Mutating an antibody Fv against a DUF5615 protein

The surface covered by the starting antibody took in the target's N-terminus, a neighbouring loop and strand, and parts of several helices. The target was a DUF5615 domain-containing protein from Chloroflexota. All structures and outcomes here were computed rather than measured, and real binding may differ.

Target sequence: MIIVDENLHDQHILEAISAWYPGQVASVVTLRPGTVIKDEAIPALLLQAVQPTFVTIKVTDFWKKAPPHSGYCIIAVALSKERAREVPDLLRRFFRLPAFKTQALRMGKTIRLAPNRIRYYESDRCVQSLPWPG

Starting Fv: VH: EVKLVESGGGLVQPGGSLRLACATSGFSFSDFQMSWVRQPPGKALEWLGFIRFKFLGDTTEYSASVKGRFTISRDNSQSSLYLQMNTLRAEDSATYYCARDGSISIKASEYWGQGTLVTVSA VL: DIVMTQSPSSLAVSAGEKVTMNCKSSQSLFDSRLKTLQLAWYQQKPGQSPKLLIYWSSSRVSGVPDRFTGSGSGTDFALTISSVQAEDLAVYYCKQSFSPHTFGGGTKLEIK

The predicted pose of the binder on its target:
């Protein structure tokens, strides 16, 4: 399951992810309609799903702040709100990488995803850096 | 590939009961809302109800025509959807389809089974 | 319940002609929380299960030919086939996705 934050709750973004992702695509808006979910409550929400990947453009709120947990993955996409429609293609390219290809492989990771660079950490909070291949 | 196969249709007397099953494969069943739709011979499609997915508590909604008589359930460990039909009437005679609904944002039925025929006659 | 009214109930056209069929809802189908129109179009060929063509009023499912166009908003919706082909012989249903969901009565398209 891919869950996007409220800033990515847009028909074009959701359609573009659904075009290549075979699993469920939801947003915090669709999972909790009429409710504003605080960022600190997101980890608890994610634990209600099975192996979710949460996608946000709120890098400063999630990168190095969210607790690592084997029950979810968090991807903080380093793009401005005005570039939010580029997120689906960047995710598609990221999901093709062998280390992140399946939902099981992504669990426990917090990822900072940028057009030029990939960084992530796990329970040890030791940041790893990975170049984009090719 | 996504696959849905209905079974359990047949001939039943008025007032009787019947349990339909929908066996699924090729997707993470517990992550998707599932629907039942019927079509009487030569008539329009009629939505019967749905069952939400695991995150939303597998809760159900029903059309007024079947509420209180039909029960939708799912077994997420067996990737199977069920329709329990009680107090059957002649007007319940139809082909019954199971369908996998799309992403929660789309809310349309993307994949359909081939249907199973239910005939209610004296 | 939201009532869905389709018109015409049937029509017959020659191959290559443009057809438009209509679907009207008893209330707006815009979901302000999802920011989407909760209207879909289904095609049912003789002896077959329904097939989703269009969701969100105008979004075409992958693999559906581009001659199929959905349009409309609020309460008034249309499905247009720009150049009808023999394989388009079917009944076309609209459906709204507010609970309880409801289908229209269908539009039967025949090819002369």

H: and L: mark the antibody's heavy and light chains, each numbered sequentially, and residues without a prefix belong to the target.

The first mutant combined H:Ser28 to Tyr, H:Glu110 to Arg, L:Ser59 to Ile and L:Val61 to Ala. Of the old residues, only L:Ser59 reached the target, grazing Gln11 and Glu15. Predicted binding strength was far higher than for the starting design, and this became the running best. The antibody shifted, and H:Tyr28 in CDR-H1 lay against Tyr21, Pro22, Gly23 and Gln103, with a backbone hydrogen bond to Pro22. H:Asp31 gained hydrogen bonds to the Met1 and Gln24 backbones. The ring plausibly helped by covering the loop, though its effect was not isolated.

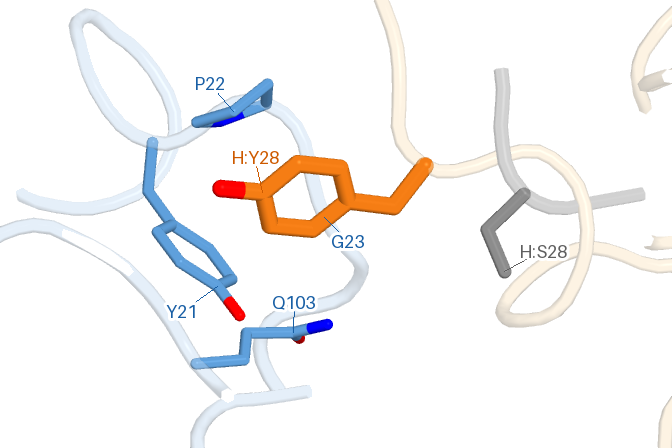
H:Ser28 to Tyr beside Tyr21, Pro22, Gly23 and Gln103, with the old side chain gray, the new one orange and target residues blue. The close-ups each come from a single predicted structure, whose polar contacts are dashed; the text follows the consensus of the predictions, so the two can differ.

Next came H:Phe55 to Ser, H:Ser105 to Gly and L:Arg33 to Asn. H:Phe55, in CDR-H2, had nestled among Leu31, Arg32, Leu45, Gln48 and Ala49, while the others touched Thr30 and Pro33 respectively. By the model's reckoning, this was a far weaker binder than the running best. Serine kept Ala49 and hydrogen-bonded to the Val50 backbone, probably poor compensation for uncovering the hydrophobic leucines.

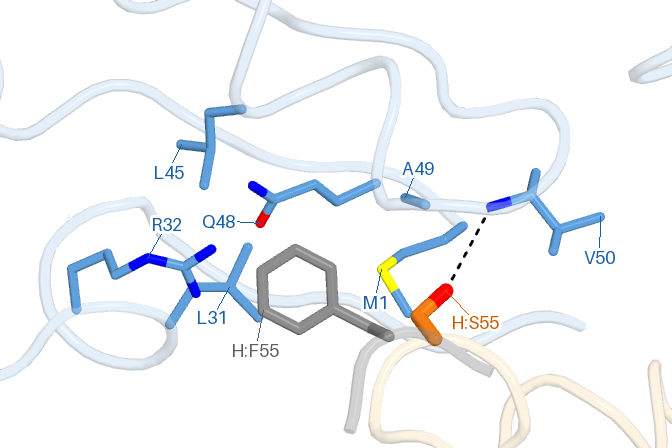
H:Phe55 to Ser near Leu31, Leu45, Gln48, Ala49 and Val50.

Another mutant carried H:Tyr28 to Arg, H:Ile104 to Pro, L:Arg33 to Tyr and L:Leu34 to Gly. H:Ile104, in CDR-H3, had touched Leu31 and made a backbone hydrogen bond to Gln24; L:Leu34 had covered Thr30 and Pro33. My guess from the predictions is that these mutations greatly weakened binding. The pose moved, arginine left the Pro22 loop and glycine touched nothing. Proline, which lacks a backbone NH, lost the Gln24 bond. Any of these could have contributed.

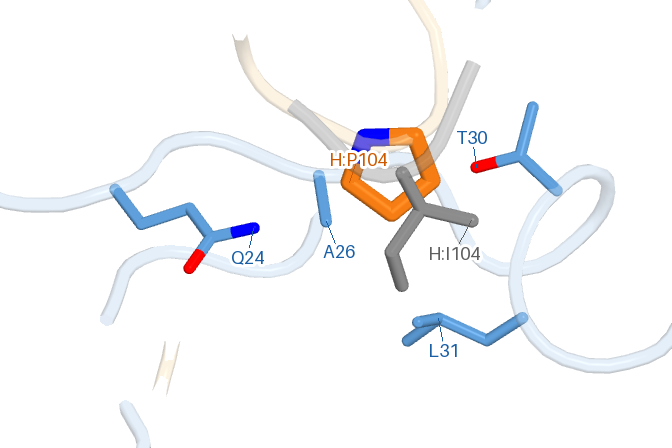
H:Ile104 to Pro near Gln24, Ala26, Thr30 and Leu31.

H:Tyr28 to Asp was tried with H:Phe32 to Ile, L:Leu34 to Ile and L:Ile59 to Leu. H:Phe32 had rested on Gly23 and Gln24, beside the tyrosine's site. This mutant should, by prediction, bind far less avidly than the running best. H:Ile32 retained those neighbours, but H:Asp28 offered only a hydrogen bond to Gln103. A small carboxylate probably could not replace a broad ring.

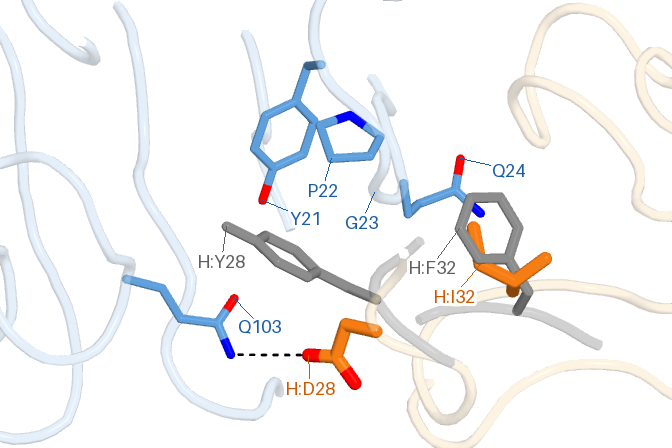
H:Tyr28 to Asp and H:Phe32 to Ile near Tyr21, Pro22, Gly23, Gln24 and Gln103.

H:Tyr28 to Arg, H:Asp31 to Tyr and H:Phe32 to Tyr together altered the stretch of CDR-H1 facing Met1 and Tyr21 through Gln24. Modelled binding strength seemed far lower than for the running best. The antibody could not be placed reliably, so new contacts were unknown. Losing the aspartate's hydrogen bonds along with the ring at H:28 was a plausible cause.

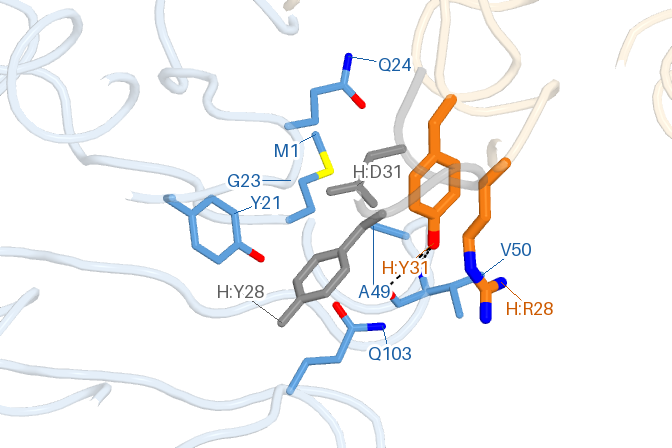
H:Asp31 to Tyr and H:Tyr28 to Arg near Met1, Tyr21, Gly23, Gln24 and Gln103.

The next mutant joined H:Phe32 to Leu, H:Phe55 to Gln, H:Ser105 to Val and L:Tyr55 to Phe. L:Tyr55, a framework residue, had hydrogen-bonded to Glu15, and H:Phe55 had covered the leucine patch. The model reckoned this a much weaker binder than the running best. The pose shifted, glutamine held only Ala49, and H:Asp31 lost its bonds to the Met1 and Gln24 backbones. Without a hydroxyl, L:Phe55 merely leaned on Glu15. Both hydrophobic and polar losses probably counted.

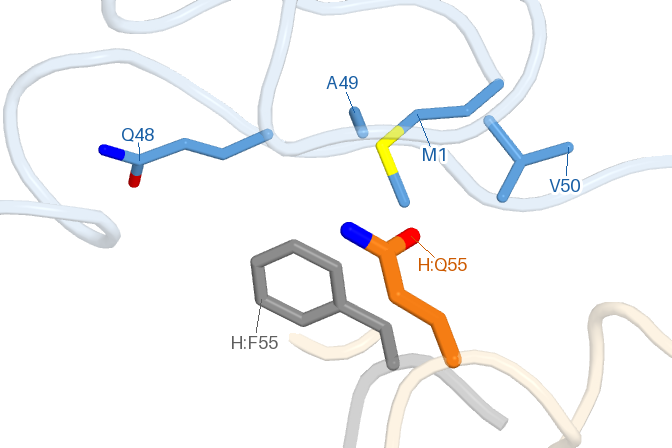
H:Phe55 to Gln near Met1, Gln48, Ala49 and Val50, with the old binder laid onto the new pose.

H:Tyr28 to Glu came with H:Gly102 to Leu, L:Arg33 to Lys and L:Leu34 to Ile. The glycine had been out of contact, and both light-chain residues had touched Pro33. Going by the model, I would guess binding was greatly weakened. Pro33 stayed covered, but glutamate only brushed Pro22, and hydrogen bonds from H:Asp31 and H:Ile104 to Gln24 disappeared. Again, a charged side chain seemed a poor substitute for the ring.

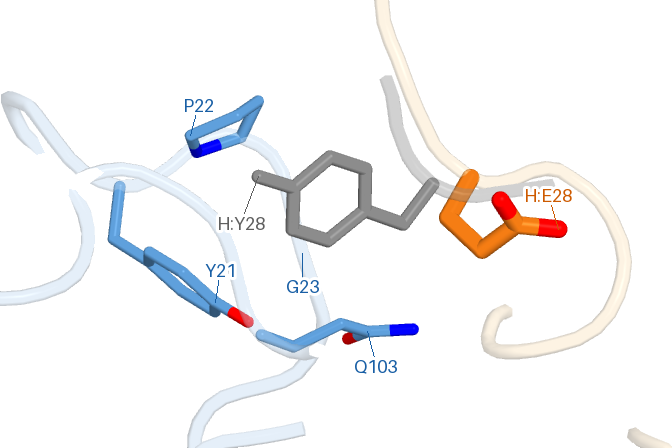
H:Tyr28 to Glu near Tyr21, Pro22, Gly23 and Gln103.

H:Phe27 to Thr, H:Tyr28 to Ser, H:Asp31 to Trp and H:Ser103 to Gln followed. H:Phe27 had skimmed Pro22, and H:Ser103, like H:Asp31, had contacted Gln24. The mutant was expected to bind far less avidly than the running best. No trustworthy arrangement emerged. It had given up both the ring and the carboxylate that faced the target loop, which may explain why.

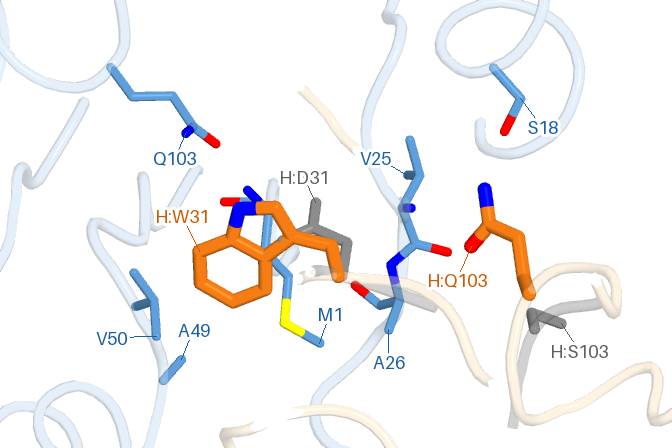
H:Asp31 to Trp and H:Ser103 to Gln, laid onto the earlier pose near Met1, Val25, Ala26 and Val50.

H:Phe32 to Leu was then combined with L:Leu34 to Trp and L:Ile59 to Leu. The old residues had met Gly23 and Gln24, met Thr30 and Pro33, and grazed Gln11, respectively. Computed binding strength was lower than for the running best. H:Leu32 kept its neighbours, but tryptophan lost Pro33 and H:Asp31 lost a bond to the Gln24 backbone, suggesting a less snug fit.

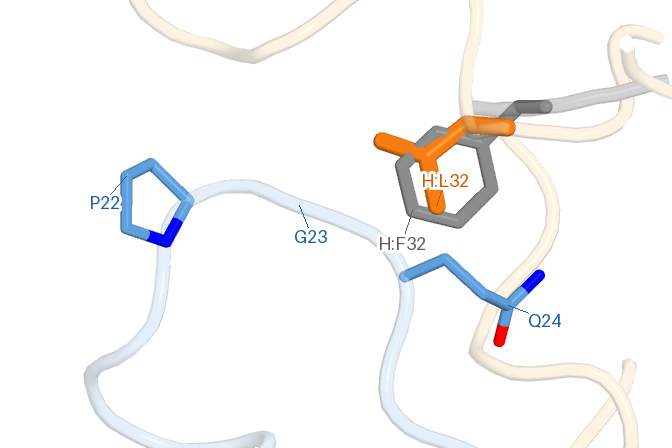
H:Phe32 to Leu beside Pro22, Gly23 and Gln24.

Another set was H:Phe27 to Trp, H:Tyr28 to Trp and H:Lys54 to Gly. The two rings had faced Pro22, and the lysine had lain against Val50. In the model's estimate, this was a far weaker binder than the running best. H:Trp28 reproduced the tyrosine's contacts, but Val50 was released and H:Asp31 came away from Met1. Those losses may have mattered more than the ring swap.

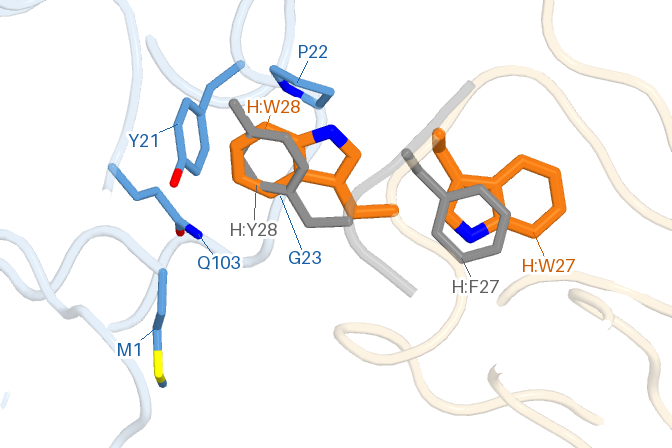
H:Tyr28 to Trp and H:Phe27 to Trp near Met1, Tyr21, Pro22, Gly23 and Gln103.

H:Gly26 to Asp, H:Tyr28 to Phe and H:Phe53 to Leu changed two residues facing Pro22 and one resting on Met1. My reading of the prediction is that they weakened binding. Phenylalanine preserved the tyrosine's contacts, so those did not require the hydroxyl. The smaller H:Leu53 hardly reached Met1, one possible cause of the decline.

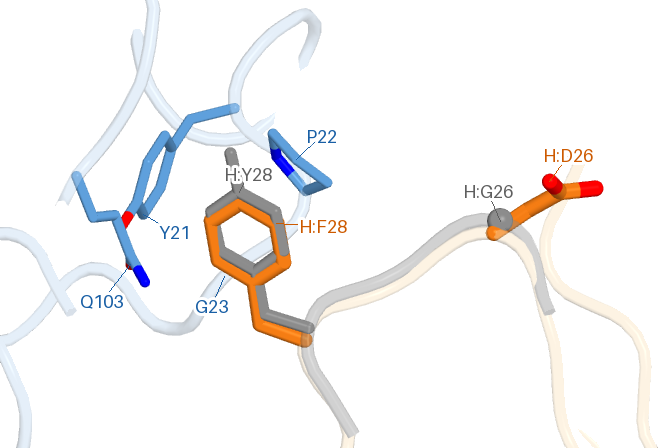
H:Tyr28 to Phe and H:Gly26 to Asp near Tyr21, Pro22, Gly23 and Gln103.

H:Phe27 to Ala, H:Phe55 to Trp, H:Ile104 to Tyr and L:Arg33 to Asn came next. Both H:Phe55 and H:Ile104 had contacted Leu31. According to the model, this mutant should bind much less avidly than the running best. Tryptophan kept Leu31, Leu45 and Ala49 and reached Met1 and Ile3, yet H:Tyr28 lost Tyr21, Gln103 and its Pro22 hydrogen bond. Added bulk, or removal of the neighbouring H:Phe27, may have unseated CDR-H1.

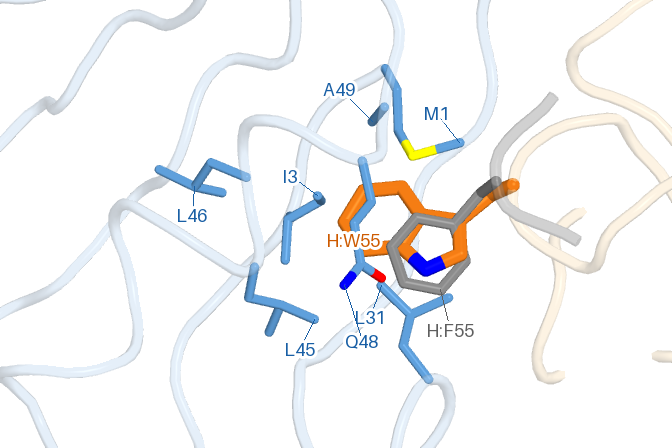
H:Phe55 to Trp among Met1, Ile3, Leu31, Leu45 and Ala49.

H:Gly26 to Ala, H:Asp31 to Arg and L:Arg33 to Pro replaced residues that had grazed Pro22, bonded to Met1 and Gln24, and touched Pro33, respectively. Predicted binding strength fell far below that of the running best. The model found no dependable placement. Arginine donates hydrogen bonds where aspartate accepts them, so it probably suited these backbone groups poorly.

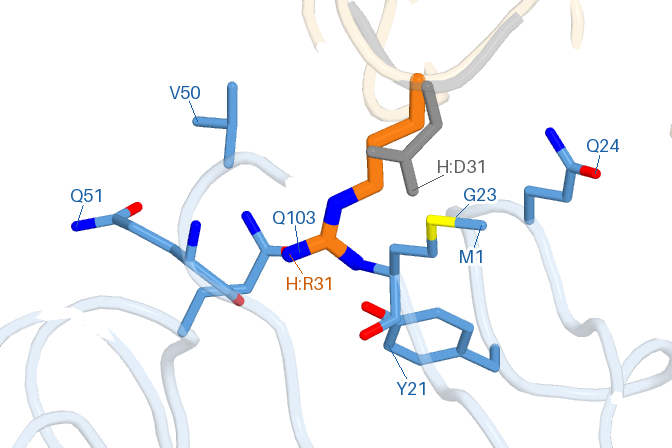
H:Asp31 to Arg, laid onto the earlier pose near Met1, Gly23, Gln24 and Val50.

H:Phe32 to Ala was tested with L:Leu34 to Val and L:Trp56 to Met. The first two had covered Gly23, Gln24, Thr30 and Pro33, while the tryptophan had only skimmed Gln11. By the model's reckoning, this was a weaker binder than the running best. Alanine no longer reached the target, and valine lost Pro33 while gaining a backbone hydrogen bond to His9. The smaller side chains likely left gaps.

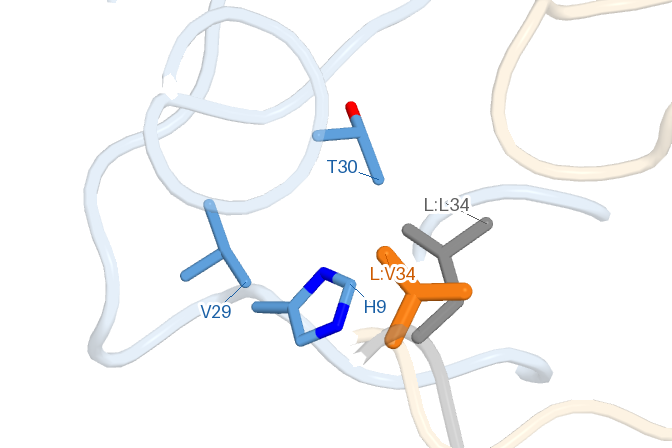
L:Leu34 to Val near His9, Val29 and Thr30, with the old binder laid onto the new pose.

H:Asp31 to Trp, H:Phe32 to Ser and H:Phe55 to Glu altered contacts with Met1, the Gln24 loop and the leucine patch. My guess, based on the model, is that they severely weakened binding. The complex could not be modelled convincingly. Removing the carboxylate at H:31 while offering a charge to the leucines plausibly disrupted both sites.

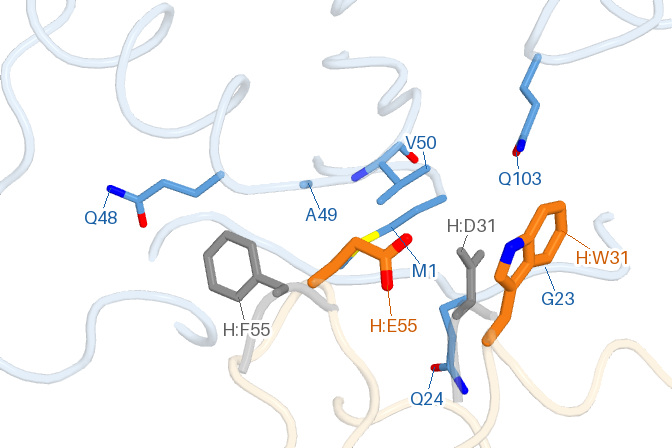
H:Asp31 to Trp and H:Phe55 to Glu near Met1, Gly23, Gln24, Gln48 and Ala49.

H:Asp31 to Glu was joined by H:Gln33 to Thr and H:Leu56 to Phe. The aspartate had bonded to the Met1 and Gln24 backbones, and the other two had made no lasting contact. This mutant was predicted to bind more avidly than the running best, and replaced it. Glutamate preserved those bonds, H:Phe56 brushed Leu31, and H:Ile104 lost its Gln24 hydrogen bond. Keeping a carboxylate probably made the swap tolerable, but the contacts did not clearly explain the gain.

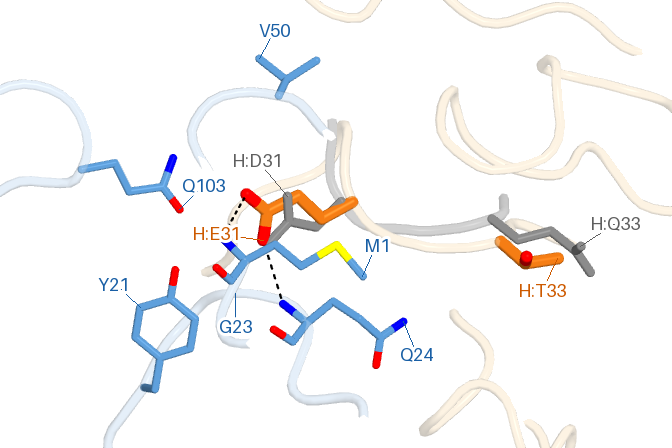
H:Asp31 to Glu and H:Gln33 to Thr near Met1, Gly23, Gln24 and Val50.

That mutant was the best overall, with a confidently modelled interface and far stronger predicted binding than the start. It carried H:Tyr28, H:Glu31, H:Thr33, H:Phe56, H:Arg110, L:Ile59 and L:Ala61.

Final Fv: VH: EVKLVESGGGLVQPGGSLRLACATSGFYFSEFTMSWVRQPPGKALEWLGFIRFKFFGDTTEYSASVKGRFTISRDNSQSSLYLQMNTLRAEDSATYYCARDGSISIKASRYWGQGTLVTVSA VL: DIVMTQSPSSLAVSAGEKVTMNCKSSQSLFDSRLKTLQLAWYQQKPGQSPKLLIYWSSIRASGVPDRFTGSGSGTDFALTISSVQAEDLAVYYCKQSFSPHTFGGGTKLEIK

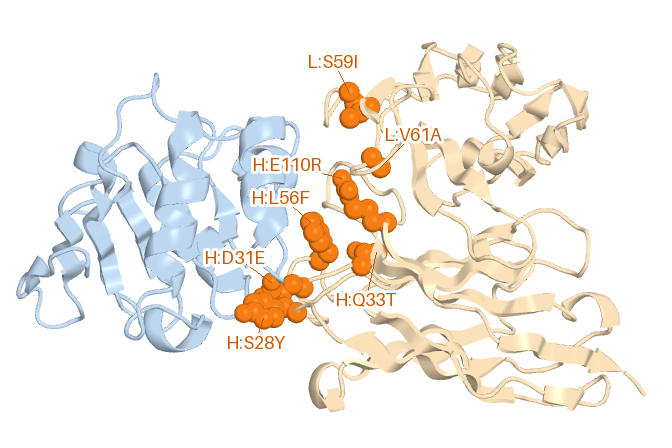
The final complex, with the target pale blue, the binder pale orange and side chains that differ from the start as orange spheres.

No mutation was tested alone, so the lessons rest on recurring patterns. The predictions favored an aromatic ring, best seen with tyrosine, at H:28 against Tyr21, Pro22, Gly23 and Gln103; a carboxylate at H:31 for the Met1 and Gln24 backbones; and phenylalanine at H:55 over Leu31, Leu45 and Ala49. Hydrophobic support came from H:Phe32 on Gly23 and Gln24, H:Phe53 on Met1, H:Ile104 on Leu31, and L:Leu34 on Thr30 and Pro33. In the final model, Glu15 took a salt bridge from H:Arg110 and a hydrogen bond from L:Tyr55. The predictions argued against small or charged residues at H:28, aromatic or positive ones at H:31, and polar or bulkier ones at H:55.